The target is an MD-2-related lipid-recognition domain-containing protein from Elopomorpha, the group of fishes that includes eels and tarpons. The site is an exposed beta-strand edge, together with the largely hydrophobic surface beside it and the flanking loops.

Target sequence: MRALVLLLLGASLSLSVNGNGQRWPIHSLCNTSRMQVYYSSCDPIQDVGLSVSRCPVSMVGEMFVRGALLLRQSVDELYLSLDVSYNGNHVLHYDLPVCERHFPRVSSCGRKRGEMVSQEVRVNEDVAIPKGRIDVVAVFLNQNGYQIACFNVTAIKT

The starting design was a 65-residue minibinder: MKPKKFVAKITVFFPDGSSVEAALVVFTDDDSLSKEVRKLLKILEKFIEYGPTPEEVKKLLEELQ

A model of the two together, with the target as the first chain:
């Protein structure tokens, strides 16, 4: 009896602690017969605004990706880490310095705590998105190692 | 012109648990982000097609510079 009660209490505590950590809803970026793309914020403090100008079934022509969020610290420096999985297999990791103090790549570089920032990125490359499931985790850290943003993105092409 | 460059780092993982790292030169302009997306998609395309060798990945990364 006592051992069973302790196991049930332990399982209940593990379930509470091991909640999926997903705090924010899953948003759809596009949904067509051949492609679904959705995202969620993996940042514990805020949801994020993300949109695409069209569904990227083919990369022929321009696509604009837009993001918006509130800065809780300045971005004098900003570092992107990407992890990409294809059909459940981790295939690549990518580290990109987006902002350096004398080397801003985007207009949001150098913005301060309390600012609402929005950023648009143009994508204009002729590269097909492969059939299957692509999962991307994108993490942005500033000069202090503070997490500015975190994105989970899933693309499914049939 | 005095182009400012970042050094980006890419790691490609193979099914046998091995990996290849490369440093990529990134220039500051709006088109550089589009080119980085292209590089990532090309690498992913090769994993679907053939499961490339480390040497093929290194060659692809050089071609994408």
């Amino acid at each position: 009896m006592r051992a069973l009660v302790l196991l049930l209490l332990g399982a209940s505590l593990s379930l509470s602690v091991n909640g999926n950590g997903q705090r924010w809803p899953i948003h759809s970026l596009c949904n067509t017969s051949r492609m679904q793309v959705y995202y969620s914020s993996c940042d514990p403090i805020q949801d994020v605004g993300l949109s695409v100008s069209r569904c990227p079934v083919s990369m022929v022509g321009e696509m604009f990706v837009r993001g918006a969020l509130l800065l809780r610290q300045s971005v004098d420096e900003l570092y992107l880490s990407l992890d990409v999985s294809y059909n459940g297999n981790h295939v690549l990791h990518y580290d990109l310095p987006v902002c350096e103090r004398h080397f801003p790549r985007v207009s949001s570089c150098g913005r301060k705590r309390g600012e609402m920032v929005s950023q648009e990125v143009r994508v204009n490359e002729d590269v097909a998105i492969p059939k299957g499931r692509i999962d991307v985790v994108a993490v942005f850290l500033n000069q202090n190692g503070y997490q500015i943003a975190c994105f989970n993105v899933t693309a499914i092409k049939t | 012109m005095k182009p400012k460059k970042f050094v980006a780092k890419i790691t490609v993982f193979f099914p046998d648990g091995s990996s290849v790292e490369a440093a990529l030169v990134v220039f500051t302009d709006d088109d550089s982000l589009s080119k980085e997306v292209r590089k990532l998609l090309k690498i992913l395309e090769k994993f679907i097609e053939y499961g490339p060798t480390p040497e093929e990945v290194k060659k692809l990364l050089e071609e994408l510079q």

Its first strand paired with the target's edge, with binder K9, T11 and F13 making backbone hydrogen bonds to target D95, H93 and V91. Its first helix lay across target Y94, Y86 and the stretch from V121 to P130. All structures and outcomes here are computed, and only experiments could confirm them. Each variant was built on and compared with the best design so far, called the template. Substitutions are always in the binder, and every residue numbered above 65 is the target's.

The first variant, K9F/F13Q, brought a large predicted loss. In the template, K9 paired with target D95 through its backbone, while the F13 ring rested along target H90, V91, L92 and H93. The variant could not be placed reliably on the target. Trading that ring for a polar amide is a plausible cause, though K9F may have contributed.

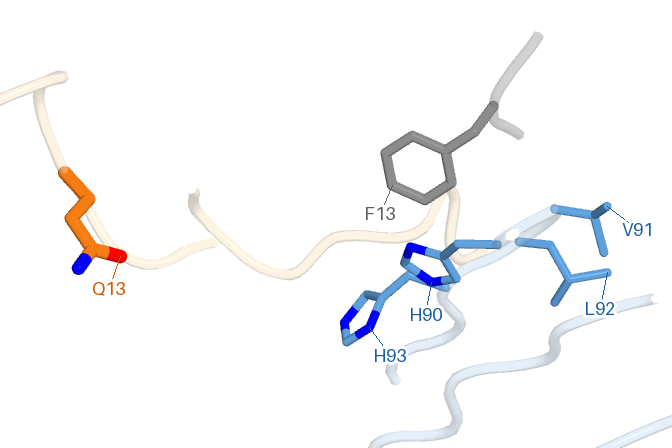
F13Q laid onto the template's pose, with the old side chain in gray, the new one in orange and target H90, V91, L92 and H93 in blue. The close-ups each come from a single predicted structure, whose polar contacts are dashed; the discussion ignores those that don't recur across predictions.

K4I/F6Y left the modelled interaction about the same. I4 gave up the lysine's contact with target F103. Y6 kept the phenylalanine's contacts with P97, E100 and R105 and exchanged F103 for L96, suggesting some latitude at this end of the strand. Neither substitution was kept.

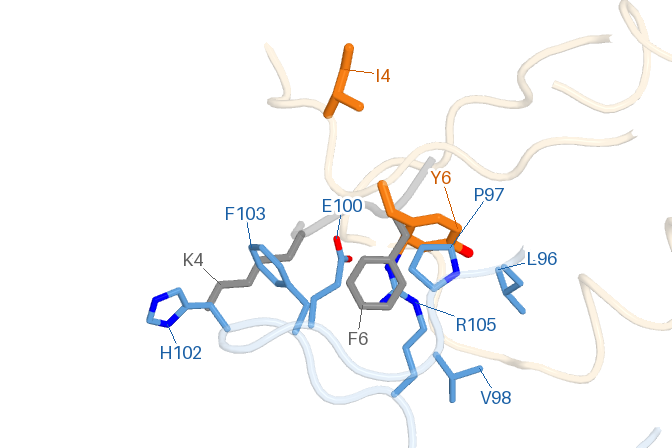
K4I and F6Y near target L96, P97, E100, F103 and R105.

F13I/L33F/L40F was a poorer predicted binder. It removed the ring beside target H90 through H93 and enlarged the two helix leucines that had touched V121 and Y94. With no dependable model of the complex, lost contact on the strand could not be told apart from crowding under the helix.

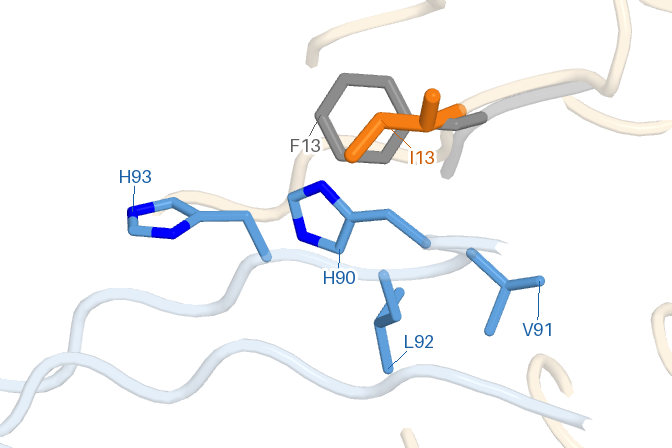
F13I beside target H90, V91, L92 and H93.

With K9E/V26S, predicted binding was essentially unchanged. E9 preserved the backbone hydrogen bond to target D95, although it brought two negative charges together, and S26 lost the valine's contact with L96. Strand pairing uses main-chain atoms, which may explain why a charge reversal was tolerated. The template stayed as it was.

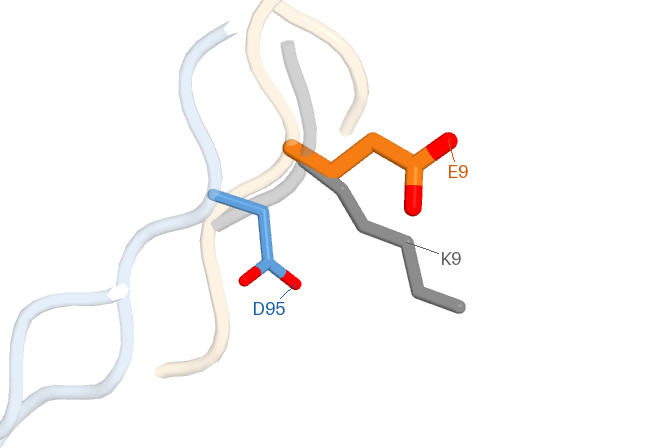
K9E next to target D95.

K5F/V12L/E36P was predicted to destabilize the complex severely. K5 and V12 had only grazed the target, whereas E36 lay against target Y94 and hydrogen-bonded to it. Proline cannot make that side-chain bond and tends to disrupt helices, so it is the leading suspect, but there was no trustworthy bound structure to check.

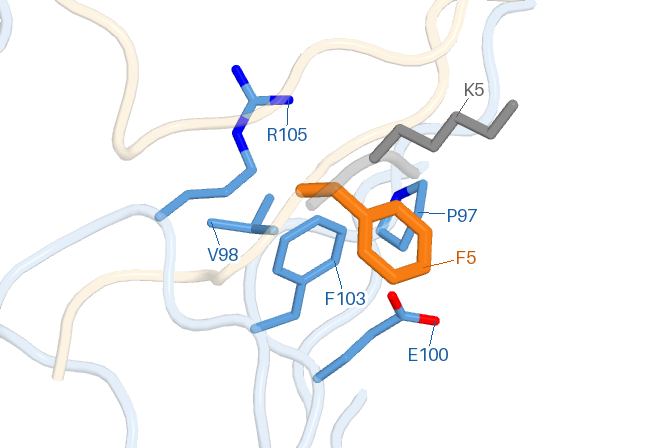
K5F overlaid on the template's pose, near target P97, E100, F103 and R105.

The modelled interaction got weaker with V7M/A8V/F13L. V7 had been at the margin near target P97, A8 had fitted against Y94 and L96, and F13 had covered the strand edge. The new contacts were uncertain. Valine may be too bulky at position 8, or leucine an inadequate stand-in for a flat ring at 13.

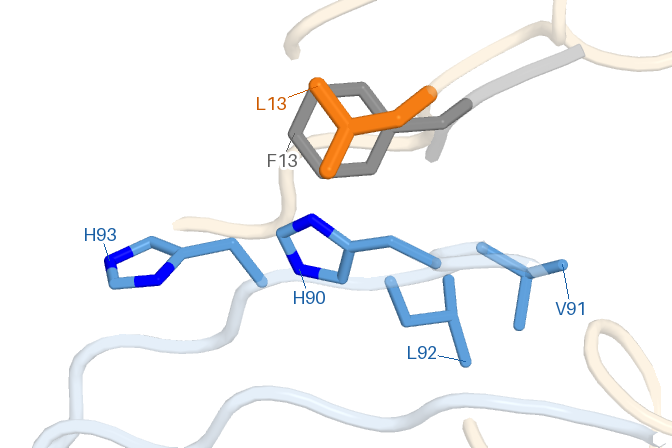
F13L alongside target H90 through H93.

F13W/L24K was less likely to bind, by the model, and had no well-defined position on the target. Tryptophan kept an aromatic ring at 13, but perhaps too large a one for the surface at H90 through H93. Alternatively, putting a charge in place of L24, which only brushed target Y94, may have disturbed the binder's own packing.

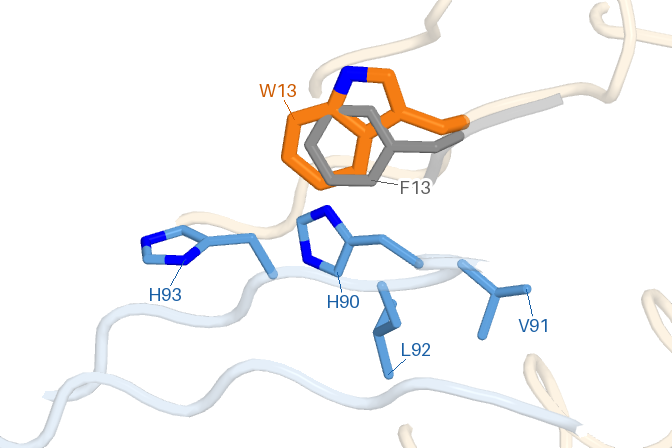
F13W with target H90, V91, L92 and H93.

K4P/F6L/I48L made no appreciable difference to predicted binding and was not adopted. P4 lost contact with target F103, and L6 held P97 and R105 while letting go of E100 and F103. L48 met Y86 and P130 just as isoleucine had, and binder I10 picked up L92. Leucine seemed adequate at both 6 and 48.

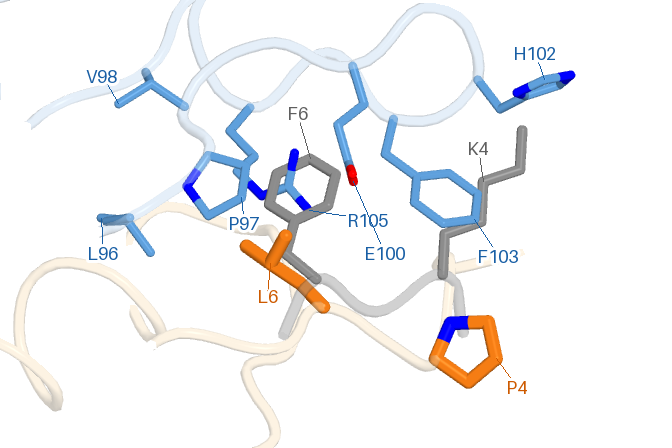
K4P and F6L near target P97, E100, F103 and R105.

E36K/F47R gave a predicted loss. It reversed the charge of the residue hydrogen-bonded to target Y94 and replaced a phenylalanine at the fringe of V91 with arginine. Positive charges may sit badly against this largely nonpolar surface, but the variant's placement was too uncertain to show it.

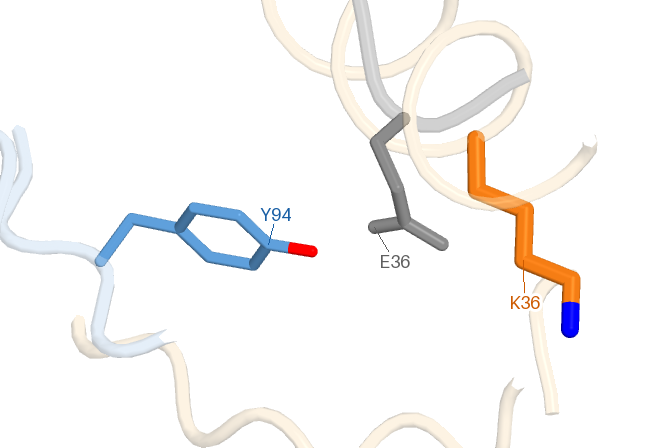
E36K superimposed on the template's pose beside target Y94.

F6L/E36A/R38S came out about level with the template in the model and was set aside. L6 retained only target P97, A36 traded Y94 for L96, and S38 still touched E125 but without arginine's salt bridge. Binder S34 also lost its hydrogen bond to N124. New nonpolar contacts, including binder I10 with L92 and binder L44 with V84, may have compensated.

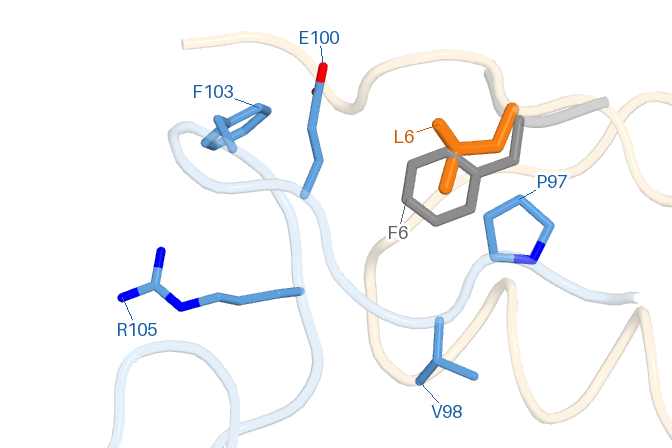
F6L among target P97, V98, E100, F103 and R105.

V7A/F13D was a far poorer predicted binder, with no credible bound arrangement. Since V7 had scarcely reached target P97, suspicion falls on position 13. A small, charged aspartate is costly to shield from water and offers little of the surface that phenylalanine had laid along H90 through H93.

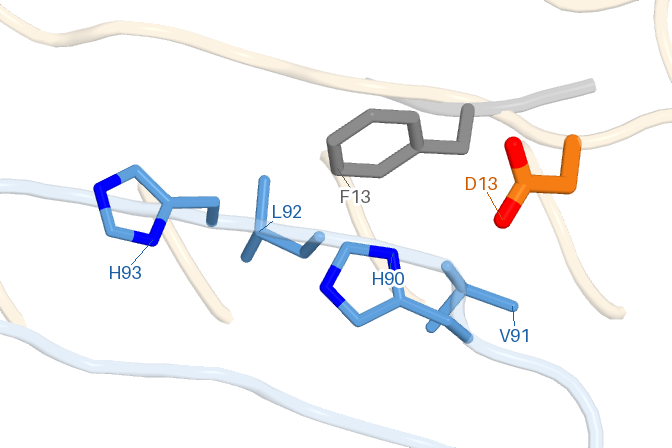
F13D beside target H90 through H93.

K9R/F13Y/K46A produced a large predicted gain and became the template. R9 kept the backbone bond to target D95, Y13 reproduced the phenylalanine's contacts, and position 46 had no lasting contact before or after. Elsewhere, binder S34 settled against E125 and binder T28 left F103. These modest shifts do not explain the gain, and no single substitution can take the credit.

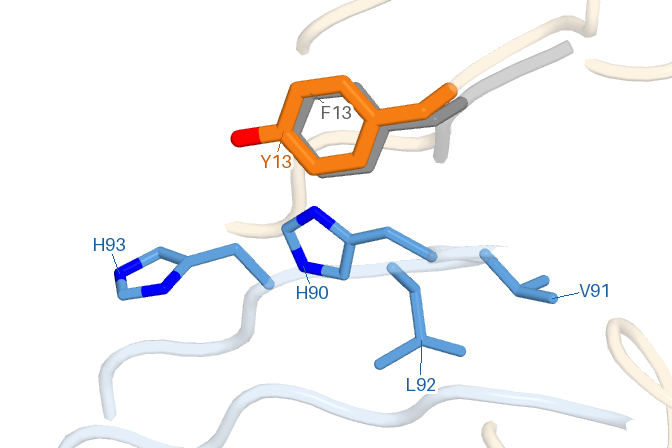
F13Y alongside target H90, V91, L92 and H93.

V7Q/Y13F/D29N weakened the modelled interaction. Q7 stayed at the margin of target P97, F13 made the same contacts as tyrosine, and position 29 remained off the interface. The losses appeared elsewhere: binder F6 left E100, and binder R38 and K42 left V127. Which substitution caused them is unclear.

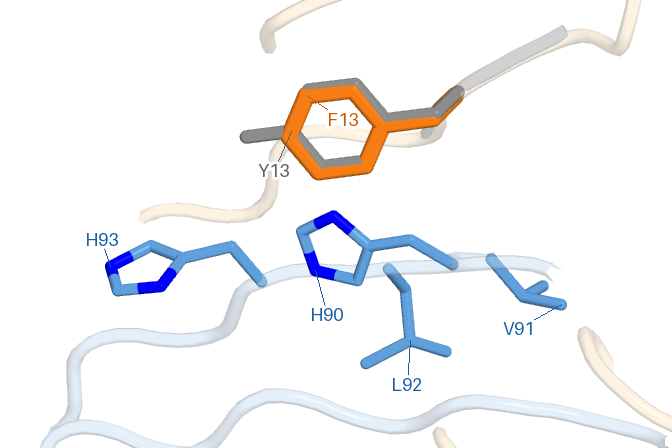
Y13F with target H90 through H93.

I10Q/L33E/S34R was much less likely to bind, by the model. I10 and L33 had made nonpolar contacts with target Y94 and V121, and S34 had hydrogen-bonded to the backbone of R122 and N124. No reliable complex emerged. Making two hydrophobic residues polar could account for that, as could forcing a long arginine into a serine's place.

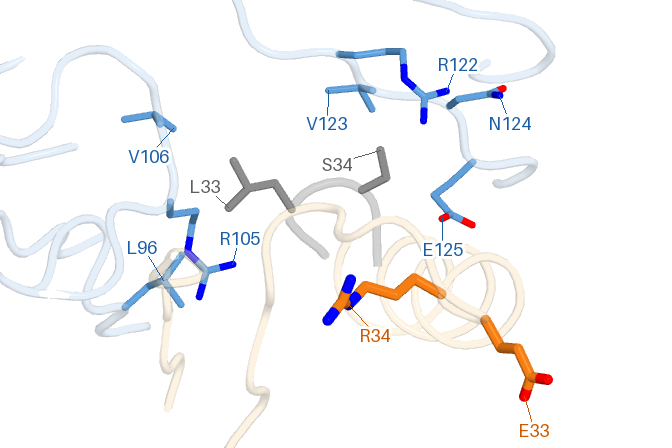
L33E and S34R laid onto the template's pose, near target R105, R122, V123, N124 and E125.

K4P/R38S was predicted to destabilize the complex. P4 again lost target F103, while S38 hydrogen-bonded to E125 but no longer reached V127 as arginine had. Further along the helix, binder L40 and I43 lost L92, and L44 lost Y86. Both substitutions had appeared in neutral variants of the starting design, so their cost seems to depend on the surrounding sequence.

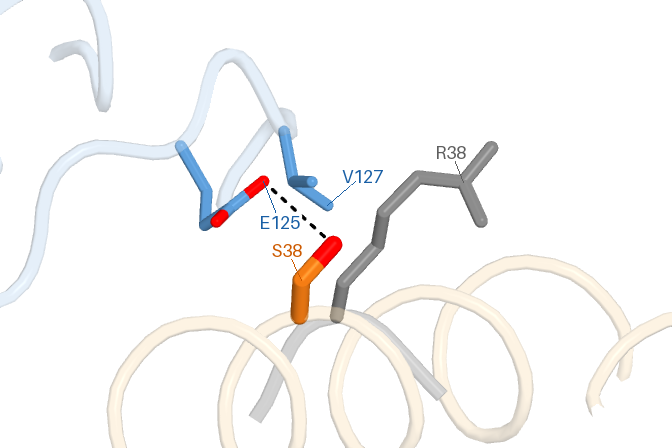
R38S near target E125 and V127.

A8G/E36A resulted in a predicted loss. Without its methyl group, position 8 no longer rested on target Y94 and L96. A36 still touched Y94, now hydrogen-bonding through its backbone. Binder R9 gained a salt bridge to D95, but binder V26 lost L96, and helix contacts with E125 and V127 fell away. Glycine, which also makes a strand more flexible, is the likelier culprit, since E36A had been tolerated in another combination.

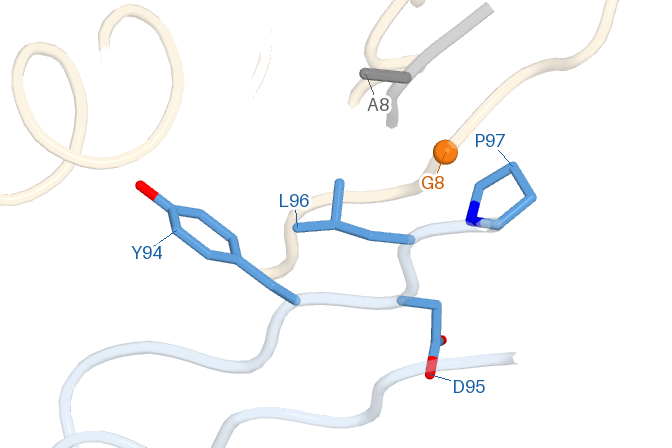
A8G opposite target Y94, D95, L96 and P97.

The modelled interaction got stronger with S32Y/L33F, and both substitutions were carried forward. Y32 gave up the serine's hydrogen bond to target R105 and only skimmed that residue and V98, while F33 took over the leucine's contact with V121. Binder S34 and K42 lost contacts with E125 and V127. Larger rings may fill this corner more fully, although the contacts alone do not account for the gain.

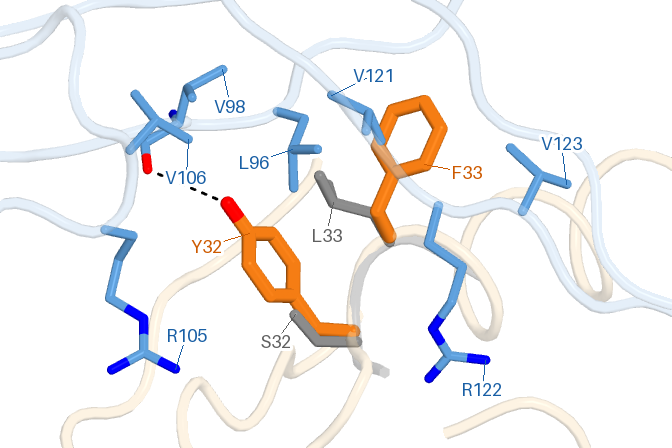
S32Y and L33F near target V98, R105, V121 and R122.

Y13F/S34D led to a large predicted loss. F13 preserved the tyrosine's contacts, but D34 lost the serine's hydrogen bonds to the backbone of target R122 and N124 and simply leaned on V123. That points to position 34. Aspartate cannot donate a hydrogen bond as a hydroxyl can, and its charge may be unwelcome near target E125.

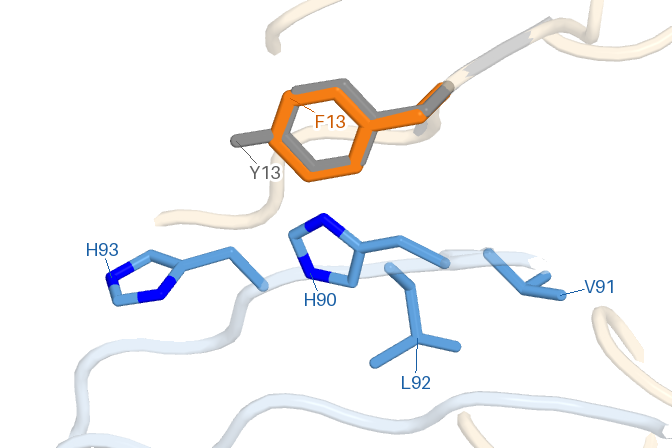
Y13F beside target H90, V91, L92 and H93.

Y13F/T28S was a better predicted binder and became the template. Position 13 again kept its contacts. S28 drew back from target R105, losing the threonine's packing and backbone hydrogen bond, while binder Y32 came to rest against R105 and binder F6 shifted from E100 to L96. The smaller loop residue may have let those rings settle, but neither substitution was tested alone.

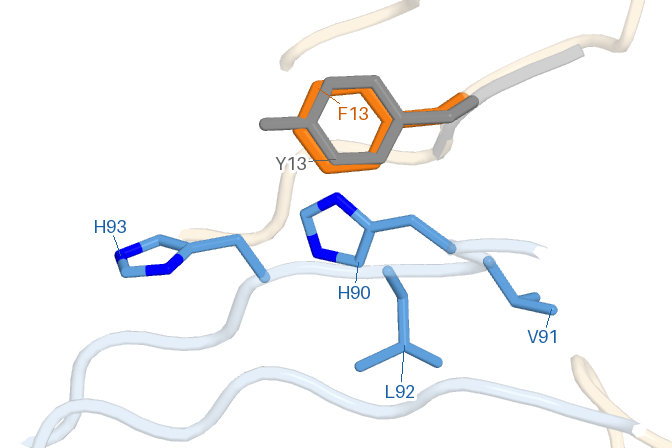
Y13F alongside target H90 through H93.

That variant was the best design overall and a far better predicted binder than the start, with a confidently modelled interface. It carried K9R/T28S/S32Y/L33F/K46A, with position 13 back at its original phenylalanine.

Final sequence: MKPKKFVARITVFFPDGSSVEAALVVFSDDDYFSKEVRKLLKILEAFIEYGPTPEEVKKLLEELQ

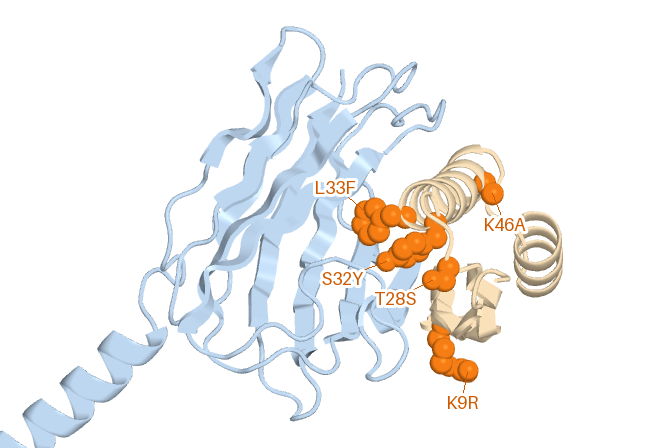
The final complex, with the target in pale blue, the binder in pale orange and side chains that differ from the start as orange spheres.

For this target, the predictions favor a binder strand that pairs with target D95, H93 and V91 through the backbone of positions 9, 11 and 13. Position 9 accepted either charge, while position 13 appears to want phenylalanine or tyrosine. Every variant with another residue there was a predicted loss, although each also carried other substitutions. Alanine seems the right size at position 8, against target Y94, and position 6 accommodated an aromatic ring or leucine over P97.

On the helix, the predictions favor the aromatic pair Y32 and F33 by target R105 and V121, and a small hydrogen-bond donor, serine, at 34 for the backbone of R122 and N124. The best design also kept E36 on target Y94, R38 across E125 and V127, and a hydrophobic face of L40, L41, I43, L44, F47 and I48 over the patch that includes Y86, V91, L92, V127 and P130. With the caution that substitutions always came in groups, the predictions argue against glycine at 8, a charged residue at 13 or 34, proline or lysine at 36, and polar replacements for the nonpolar side chains at 10, 33 and 47.